# Designing a nanobody against an LprI-like domain

A helical surface that mixes leucines with charged and polar side chains poses a chemical problem: a binder must cover the greasy patches while compensating any polar groups it strips of water. The target here, a lysozyme inhibitor LprI-like N-terminal domain-containing protein, presented such a surface to a nanobody. All structures and binding outcomes described here came from computation, and none was measured.

Target sequence: MHHQPWIFGLAVTLLLGVGGGSSAARAAPLDCSHIELSEQVDRCAQQDKERADNALNQSYQALLERVHNLYPRSLLQEQEYLGKLKNAQRAWIKYRDSTCVLEAFEVAPGKPAHVTLINRCVTRLSNERSRYLEQLLPQ

Starting nanobody: EVQLVESGGGLVQTGGSLRLSCTASGSIFSFVLMGWYRQVPGTQYELVAGISSSGSAKYEDSVKGRFTISRDNAKNTLYLQMNSLKPEDTGMYYCAGEDVRGYEDSWGQGTQVTVSS

Structure prediction before any mutation:
């Protein structure tokens, strides 16, 4: 049985919202600069969220590589920094997801507008986090 | 969740060699940084070698020149080639990966390496 001494997981499980049900979306290219239908609003919000998620992951990945390169002869210093960084990122993910659920409170769950409010909030907060991560350990 | 499974441990005499393998159940690109850790029972885990997705490798001082970490992205496999083994290399060896999204790290169940004098 392995242990993860550097991770004391209070929130082992994540609430990743929509799991694997991606069957719908390969519709014709959507023009998010010209929206006429409510369905298009919702699809564009989802695209923005996916783009923001990808940008966040890229910023985090680039930061992990900068940390790895910053301490070329000290695995211990690298591991100490990475531990603090991971704790901060996981705490931030919980903050983002909880905040976005709060911001969608006034629209009933199950309505498309509820999901759209969450997606817009996630987009906003994730883009802000990406900019913060990109400023850490300037190249 | 991507699962990691180690193999290749065993009993070997001082000066011998072993090659550890760690196979991911999904894409190894789920991890930016991967590494091998070891533990003697009753002690803390020690990061022995780490490797980035670009292949930049880093080693703990006591294994430099003897151990080589590598990753084969096409096979979703991380390797640790261990040469010139010493009794102090004895321990349980774990493969671990740093999630690109910042979620929980993945760890294998471990493979025992025992180096007899």
């Amino acid at each position: 049985m392995h242990h993860q001494p550097w991770i004391f997981g209070l929130a082992v499980t994540l609430l990743l919202g929509v799991g694997g049900g991606s069957s719908a979306a390969r519709a014709a290219p959507l023009d998010c600069s010209h929206i006429e239908l409510s369905e298009q609003v919702d699809r564009c919000a989802q695209q923005d969220k996916e783009r923001a998620d990808n940008a966040l992951n890229q910023s985090y990945q680039a930061l992990l590589e900068r940390v790895h390169n910053l301490y070329p002869r000290s695995l211990l210093q690298e591991q100490e920094y990475l531990g603090k960084l991971k704790n901060a990122q996981r705490a931030w993910i919980k903050y983002r997801d909880s905040t976005c659920v709060l911001e969608a409170f006034e629209v009933a769950p199950g309505k498309p507008a509820h999901v759209t409010l969450i997606n817009r909030c996630v987009t906003r907060l994730s883009n802000e986090r990406s900019r913060y991560l990109e400023q850490l350990l300037p190249q | 969740e991507v699962q990691l499974v180690e193999s290749g441990g065993g009993l070997v005499q001082t000066g011998g060699s072993l090659r550890l393998s760690c196979t991911a159940s999904g894409s190894i690109f789920s991890f930016v940084l991967m590494g091998w850790y070891r533990q003697v029972p009753g002690t803390q885990y020690e990061l022995v070698a780490g490797i980035s997705s670009s292949g930049s490798a880093k080693y703990e001082d006591s294994v430099k020149g003897r151990f080589t970490i590598s990753r084969d992205n096409a096979k979703n496999t991380l390797y640790l080639q261990m040469n010139s083994l010493k009794p102090e290399d004895t321990g349980m060896y774990y493969c671990a990966g740093e999630d690109v999204r910042g979620y929980e790290d993945s760890w294998g169940q471990g493979t025992q390496v025992t180096v007899s004098s």

Residues are numbered sequentially along each chain, not by an antibody convention. Each trial edited the running best, initially the starting nanobody.

Trial 1. Ser52Asn+Ala57Phe+Glu104Leu altered two binding loops, CDR2 and CDR3. In CDR2, Ser52 rested against target His68 and Ala57 grazed it; in CDR3, Glu104 brushed target Gly9 and Arg90. With these edits, the binder's predicted hold on the target loosened. No reliable pose emerged, so contacts could not explain the loss.

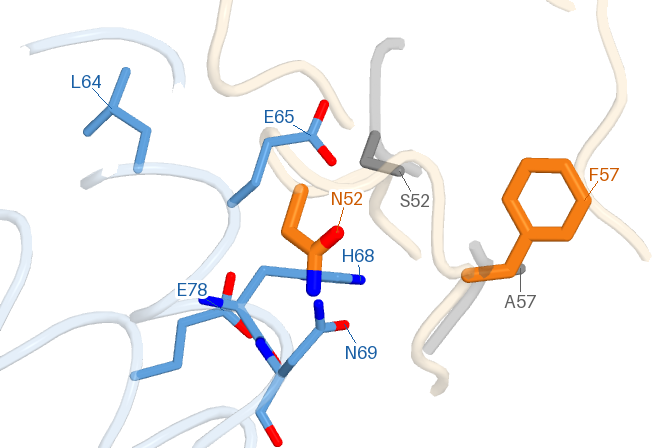
Ser52Asn+Ala57Phe near target Leu64, His68 and Asn69, with old side chains in gray, new ones in orange and target residues in blue. Each close-up shows one of several predicted models, with close polar atoms joined by dashes; the text goes by what most predictions agree on, which may be fewer bonds.

Trial 2. Tyr103Phe removed the hydroxyl from a CDR3 residue that lay against target Leu14 and Ile93 and made a backbone hydrogen bond to target Arg90. Incorporating it was predicted to leave affinity about the same. The new ring could not be placed reliably, but the hydroxyl seemed dispensable in this design.

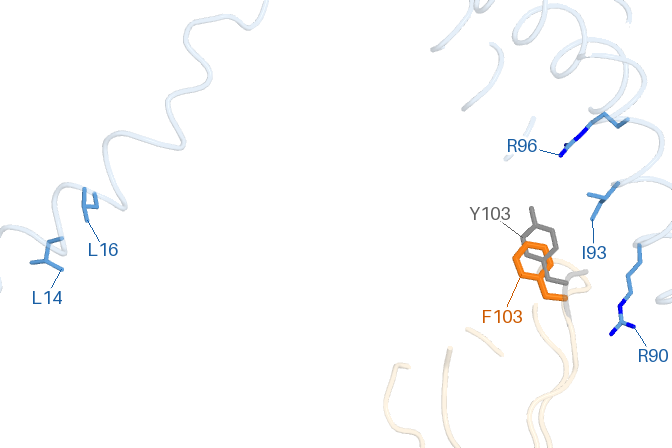
Tyr103Phe beside target Leu14, Arg90 and Ile93.

Trial 3. Val100Trp+Gly102Phe+Tyr103Trp loaded CDR3 with large rings. Val100 had skimmed target Asn57, Tyr60 and Gln61, while Gly102, like Tyr103, bonded through its backbone to target Arg90. Modelled binding after the edits was about the same. In a shifted pose, Trp100 met target Asn57 and Gln61, Trp103 met target Tyr60, Gln89 and Ile93, and Phe102 found no steady partner. Packing lost by binder Arg101 and Asp105 may have offset the gains.

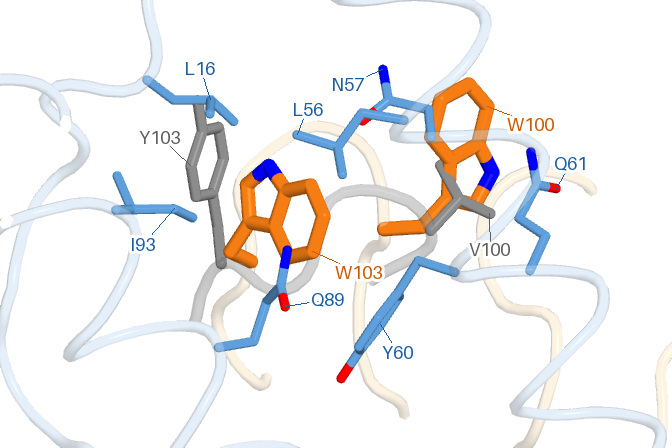
Val100Trp+Tyr103Trp with target Asn57, Tyr60, Gln61, Gln89 and Ile93.

Trial 4. Glu98Tyr replaced a CDR3 acid that formed a salt bridge with target Lys86. With this edit, the computed hold was essentially unchanged. Tyr98 leaned on target Leu82 and hydrogen-bonded to target Gln79, while binder Asp105 lost its salt bridge to target Arg90. The new contacts probably just repaid the lost charge pairs.

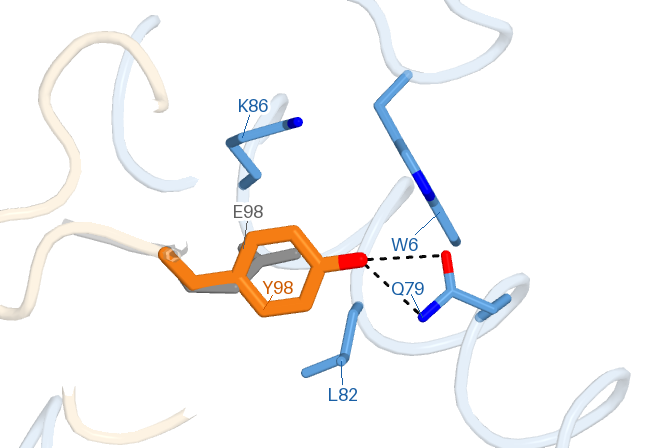
Glu98Tyr among target Gln79, Leu82 and Lys86.

Trial 5. Lys58Asn+Tyr103Phe combined the edit from trial 2 with a shorter CDR2 side chain. Lys58 had hydrogen-bonded to the backbone of target His68 and Tyr71, lain along target His68, Pro72 and Leu75, and paired with target Glu78. Incorporating both edits reduced predicted affinity, and the pose was uncertain. Since Tyr103Phe alone had been neutral, losing the lysine was the likelier cause.

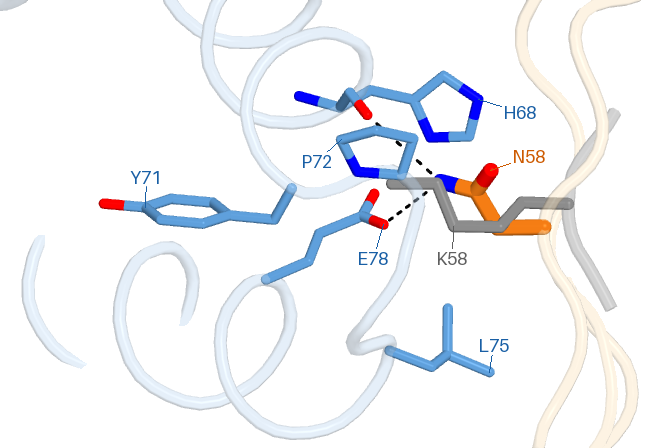
Lys58Asn with target His68, Tyr71, Pro72, Leu75 and Glu78.

Trial 6. Leu33Ile moved the branch point of a CDR1 side chain that sat against target His68 and Leu82. Predicted binding afterward was much the same. No dependable structure was available, though a similarly sized hydrophobic residue could plausibly fill the same role.

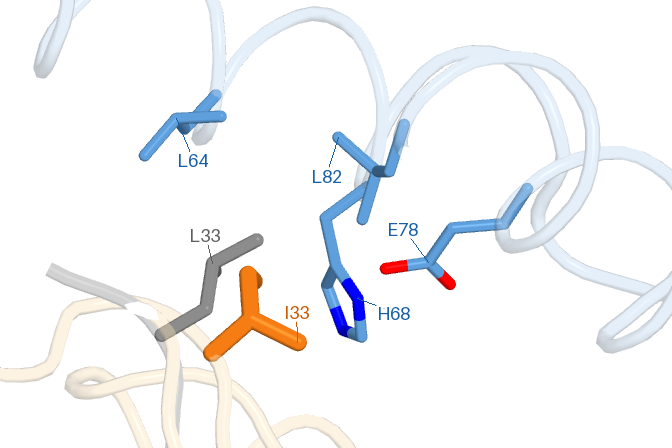
Leu33Ile near target Leu64, His68 and Leu82.

Trial 7. Ser56Trp+Tyr103Lys+Asp105Ile changed three interface residues. Ser56 in CDR2 had bonded through its backbone to target His68, and Tyr103 had covered target Leu14 and Ile93. Asp105 in CDR3 had touched target Trp6 and Ile7 and formed salt bridges with target Lys86 and Arg90. With these edits, the modelled hold loosened. The pose was unresolved, but removing an acid and adding a lysine near two basic target residues may have been unfavorable.

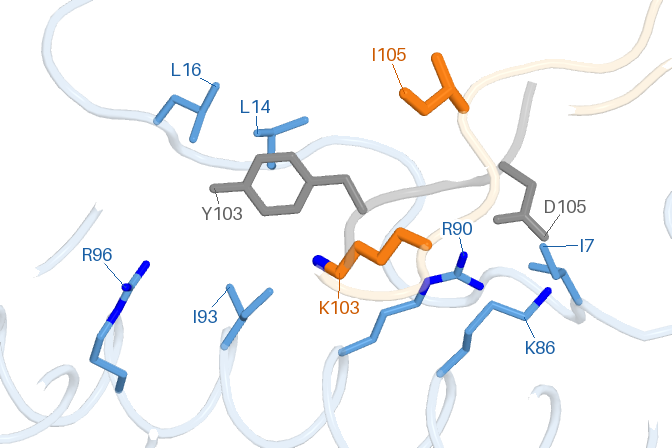
Tyr103Lys+Asp105Ile near target Lys86, Arg90 and Ile93.

Trial 8. Lys58Asn+Glu98Tyr replaced the binder residues that paired with target Glu78 and Lys86, respectively. Incorporating both was not expected to alter affinity appreciably. The new contacts were uncertain, but the contrast with trial 5 suggested that the cost of Asn58 depended on the accompanying edits.

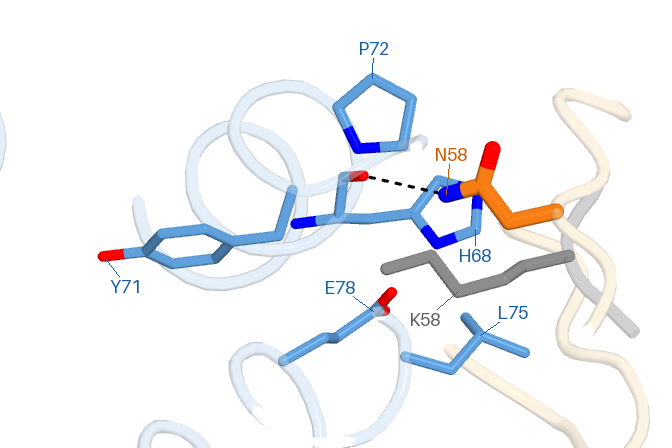
Lys58Asn beside target His68, Pro72 and Glu78.

Trial 9. Lys58Thr put a short, branched residue where the lysine had reached target His68, Tyr71 and Glu78. Computed binding after this edit was weaker. No trustworthy pose resulted; threonine presumably could not replace the lysine's hydrogen bonds and salt bridge.

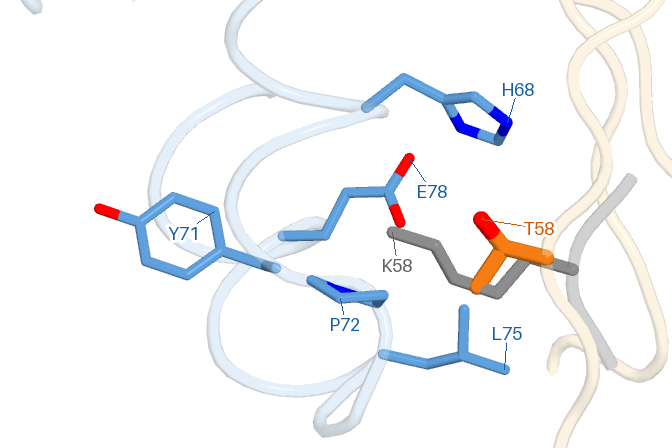
Lys58Thr with target His68, Tyr71 and Glu78.

Trial 10. Ser56Thr+Glu98Tyr added a methyl group to the serine bonded to target His68 and again replaced the glutamate paired with target Lys86. With these edits, the predicted hold tightened, and both entered the running best. Thr56 kept the backbone bond and also pressed against His68, Tyr98 met target Leu82, and binder Val100 gained packing on target Gln61. Binder Asp105 again lost its bridge to target Arg90. Because Glu98Tyr alone had been neutral, the threonine probably made the difference, perhaps in cooperation with the tyrosine.

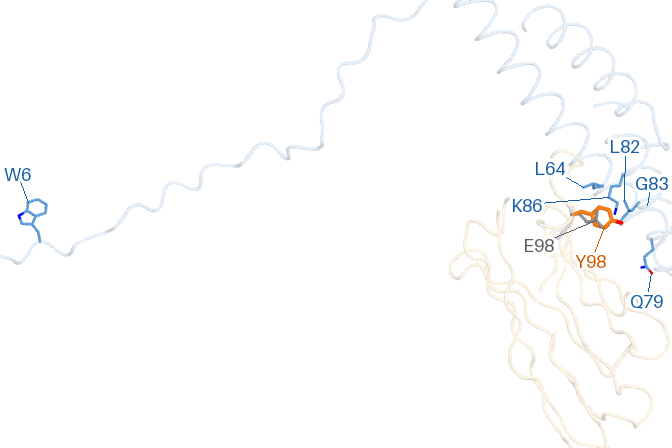
Glu98Tyr with target Gln79, Leu82, Gly83 and Lys86.

Trial 11. Lys58Phe+Asp99Gln+Gly102Arg replaced the lysine bonded to target His68, Tyr71 and Glu78, along with two CDR3 residues. Asp99 had grazed target Tyr60 and Leu64, and Gly102 had only skirted target Tyr60, Lys86, Gln89 and Arg90. Incorporating the three sharply reduced predicted affinity and left no credible pose. Phenylalanine could not supply the lysine's polar bonds, and arginine may have been repelled by the target's basic patch, but neither effect was isolated.

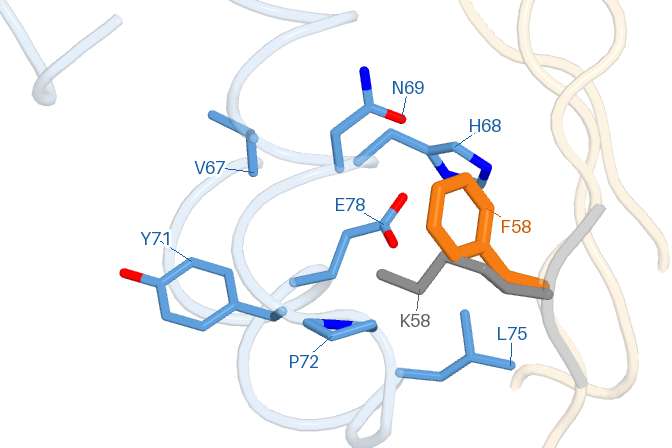
Lys58Phe near target His68, Tyr71, Leu75 and Glu78.

Trial 12. Phe29Ser+Lys58Asn+Glu104Gly involved all three loops. Phe29 in CDR1 had no lasting target contact, Lys58 still engaged target His68, Tyr71, Leu75 and Glu78, and Glu104 now paired with target Arg90. Modelled binding after these edits was stronger, and all three joined the running best. Asn58 hydrogen-bonded to both the backbone and side chain of target His68 and rested on target Pro72. The binder's framework also engaged target Gln79, through packing by Tyr37 and backbone hydrogen bonds from Tyr45 and Leu47, although binder Val100 and Arg101 lost some packing. A shorter residue at 58 and a more flexible CDR3 may have let the framework settle closer, but no single edit could be credited.

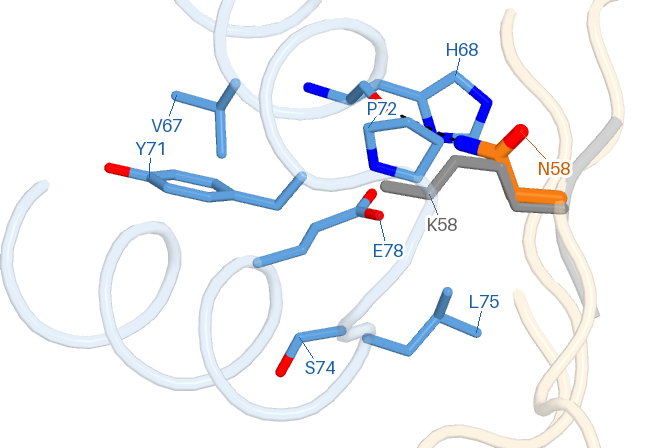
Lys58Asn among target His68, Pro72, Leu75 and Glu78.

Trial 13. Leu33Arg+Ile51Leu+Tyr98Gln made two packing residues more polar and reshaped a CDR2 residue that brushed target His68. Leu33 had covered target Leu64, His68 and Leu82, and Tyr98 had lain on target Leu82 and Lys86. With these edits, the computed hold loosened greatly. The binder adopted a different pose, with Arg33 against target Leu76 and Gln77 and paired with target Glu80; Gln98 made only glancing contacts and Leu51 no steady ones. Losing the hydrophobic cover over target Leu82 was a likely cause, though the edits were not separated.

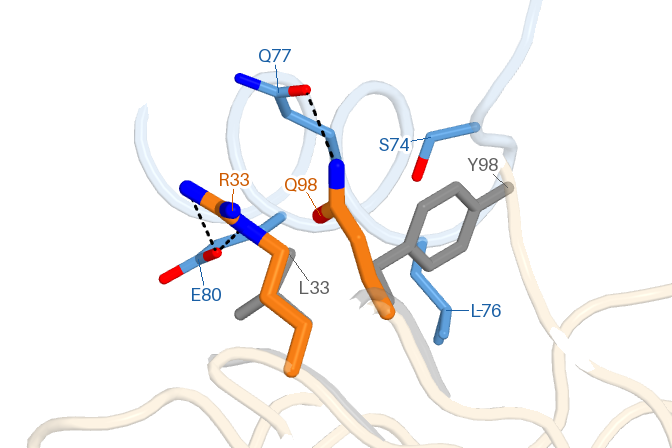
Leu33Arg+Tyr98Gln with target Ser74, Leu76, Gln77 and Glu80.

Trial 14. Gly102Asp added an acid where the binder's backbone bonded to target Arg90. Incorporating it left predicted affinity about the same. The bond persisted and binder Val100 regained target Gln61, but Asp102 formed no salt bridge, which may explain why the charge brought no clear benefit.

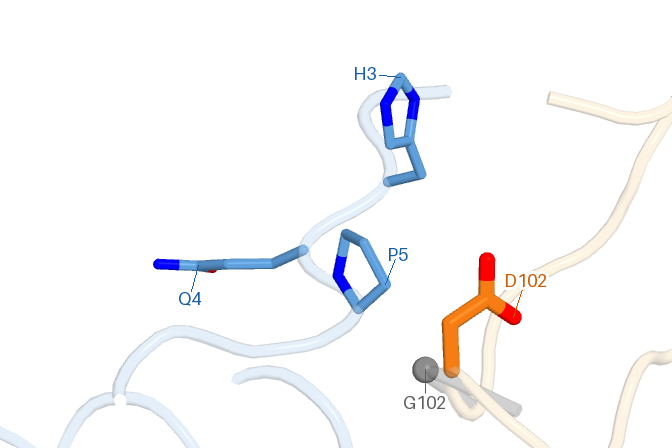
Gly102Asp with target His3, Gln4 and Pro5.

Trial 15. Ser54Asn+Val100His+Tyr103Gly changed a CDR2 serine that grazed target Glu65, a valine resting on target Asn57, and a tyrosine that now nestled among target Leu56, Asn57, Tyr60, Gln89 and Ile93, hydrogen-bonding to Asn57. Predicted binding afterward was weaker. His100 kept the Asn57 contact, Asn54 had no stable partner, and Gly103 scarcely reached the target. Binder Tyr98 also lost its packing on target Lys86, and binder Gly102 its bond to target Arg90. Removing the ring at 103 was the most plausible cause.

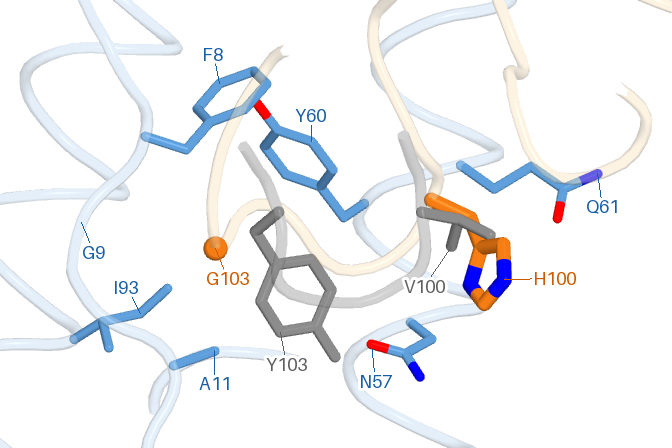
Val100His+Tyr103Gly near target Asn57, Tyr60, Gln61 and Ile93.

Trial 16. Asp99Tyr replaced a CDR3 acid that only brushed target Tyr60. With this edit, the predicted hold tightened, and the variant became the running best. Tyr99 made equally slight contact, so direct packing did not explain the gain. Binder Val100 regained target Gln61, but had also done so without benefit in trial 14. An effect on loop shape or charge remained possible.

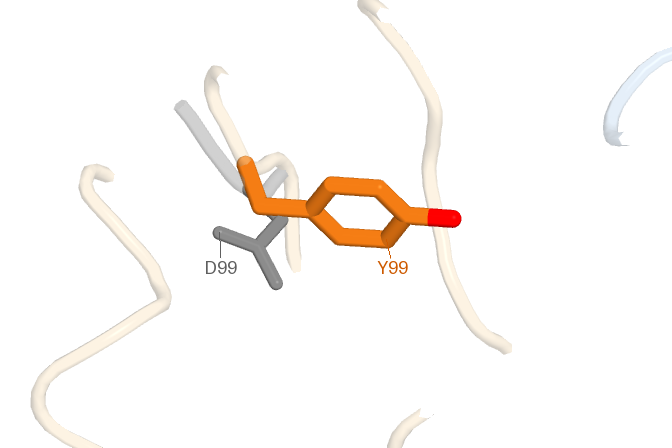
Asp99Tyr, with no target residue close enough to be drawn.

The overall best design carried Phe29Ser+Ser56Thr+Lys58Asn+Glu98Tyr+Asp99Tyr+Glu104Gly. It was predicted to bind far better than the start, with a confidently modelled interface.

Final sequence: EVQLVESGGGLVQTGGSLRLSCTASGSISSFVLMGWYRQVPGTQYELVAGISSSGTANYEDSVKGRFTISRDNAKNTLYLQMNSLKPEDTGMYYCAGYYVRGYGDSWGQGTQVTVSS

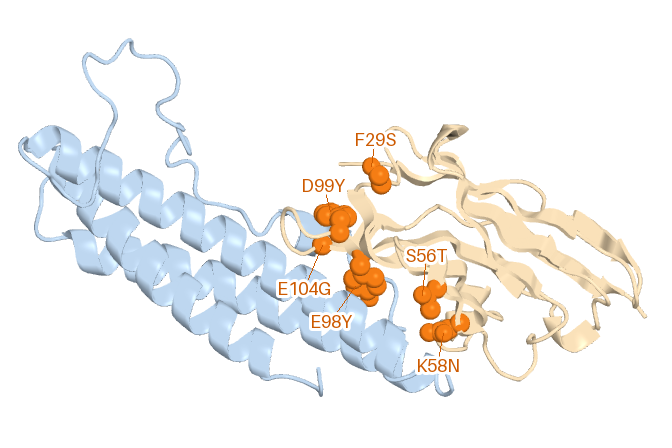
The whole final complex, with the target in pale blue, the binder in pale orange and side chains that differ from the start as orange spheres.

The predictions favored a hydrophobic center, with binder Val32, Leu33 and Tyr98 covering the region around target Leu64 and Leu82. They also favored an aromatic ring at binder position 103, against target Tyr60 and Ile93, with binder Val100 packing nearby. Around target His68 they favored the binder's compact, polar Ser52, Thr56 and Asn58, although asparagine matched or beat lysine only in designs containing Tyr98. The binder's framework residues Tyr37, Tyr45 and Leu47 held target Gln79, and its acidic Asp105 paired with target Lys86. Tyrosine was preferred to aspartate at binder position 99, for reasons that stayed unclear.

The predictions disfavored threonine at binder position 58. On the weaker evidence of combined edits, they also argued against phenylalanine there, charged or polar replacements for Leu33 and Tyr98, losing the ring at 103, and adding positive charge near target Lys86 and Arg90.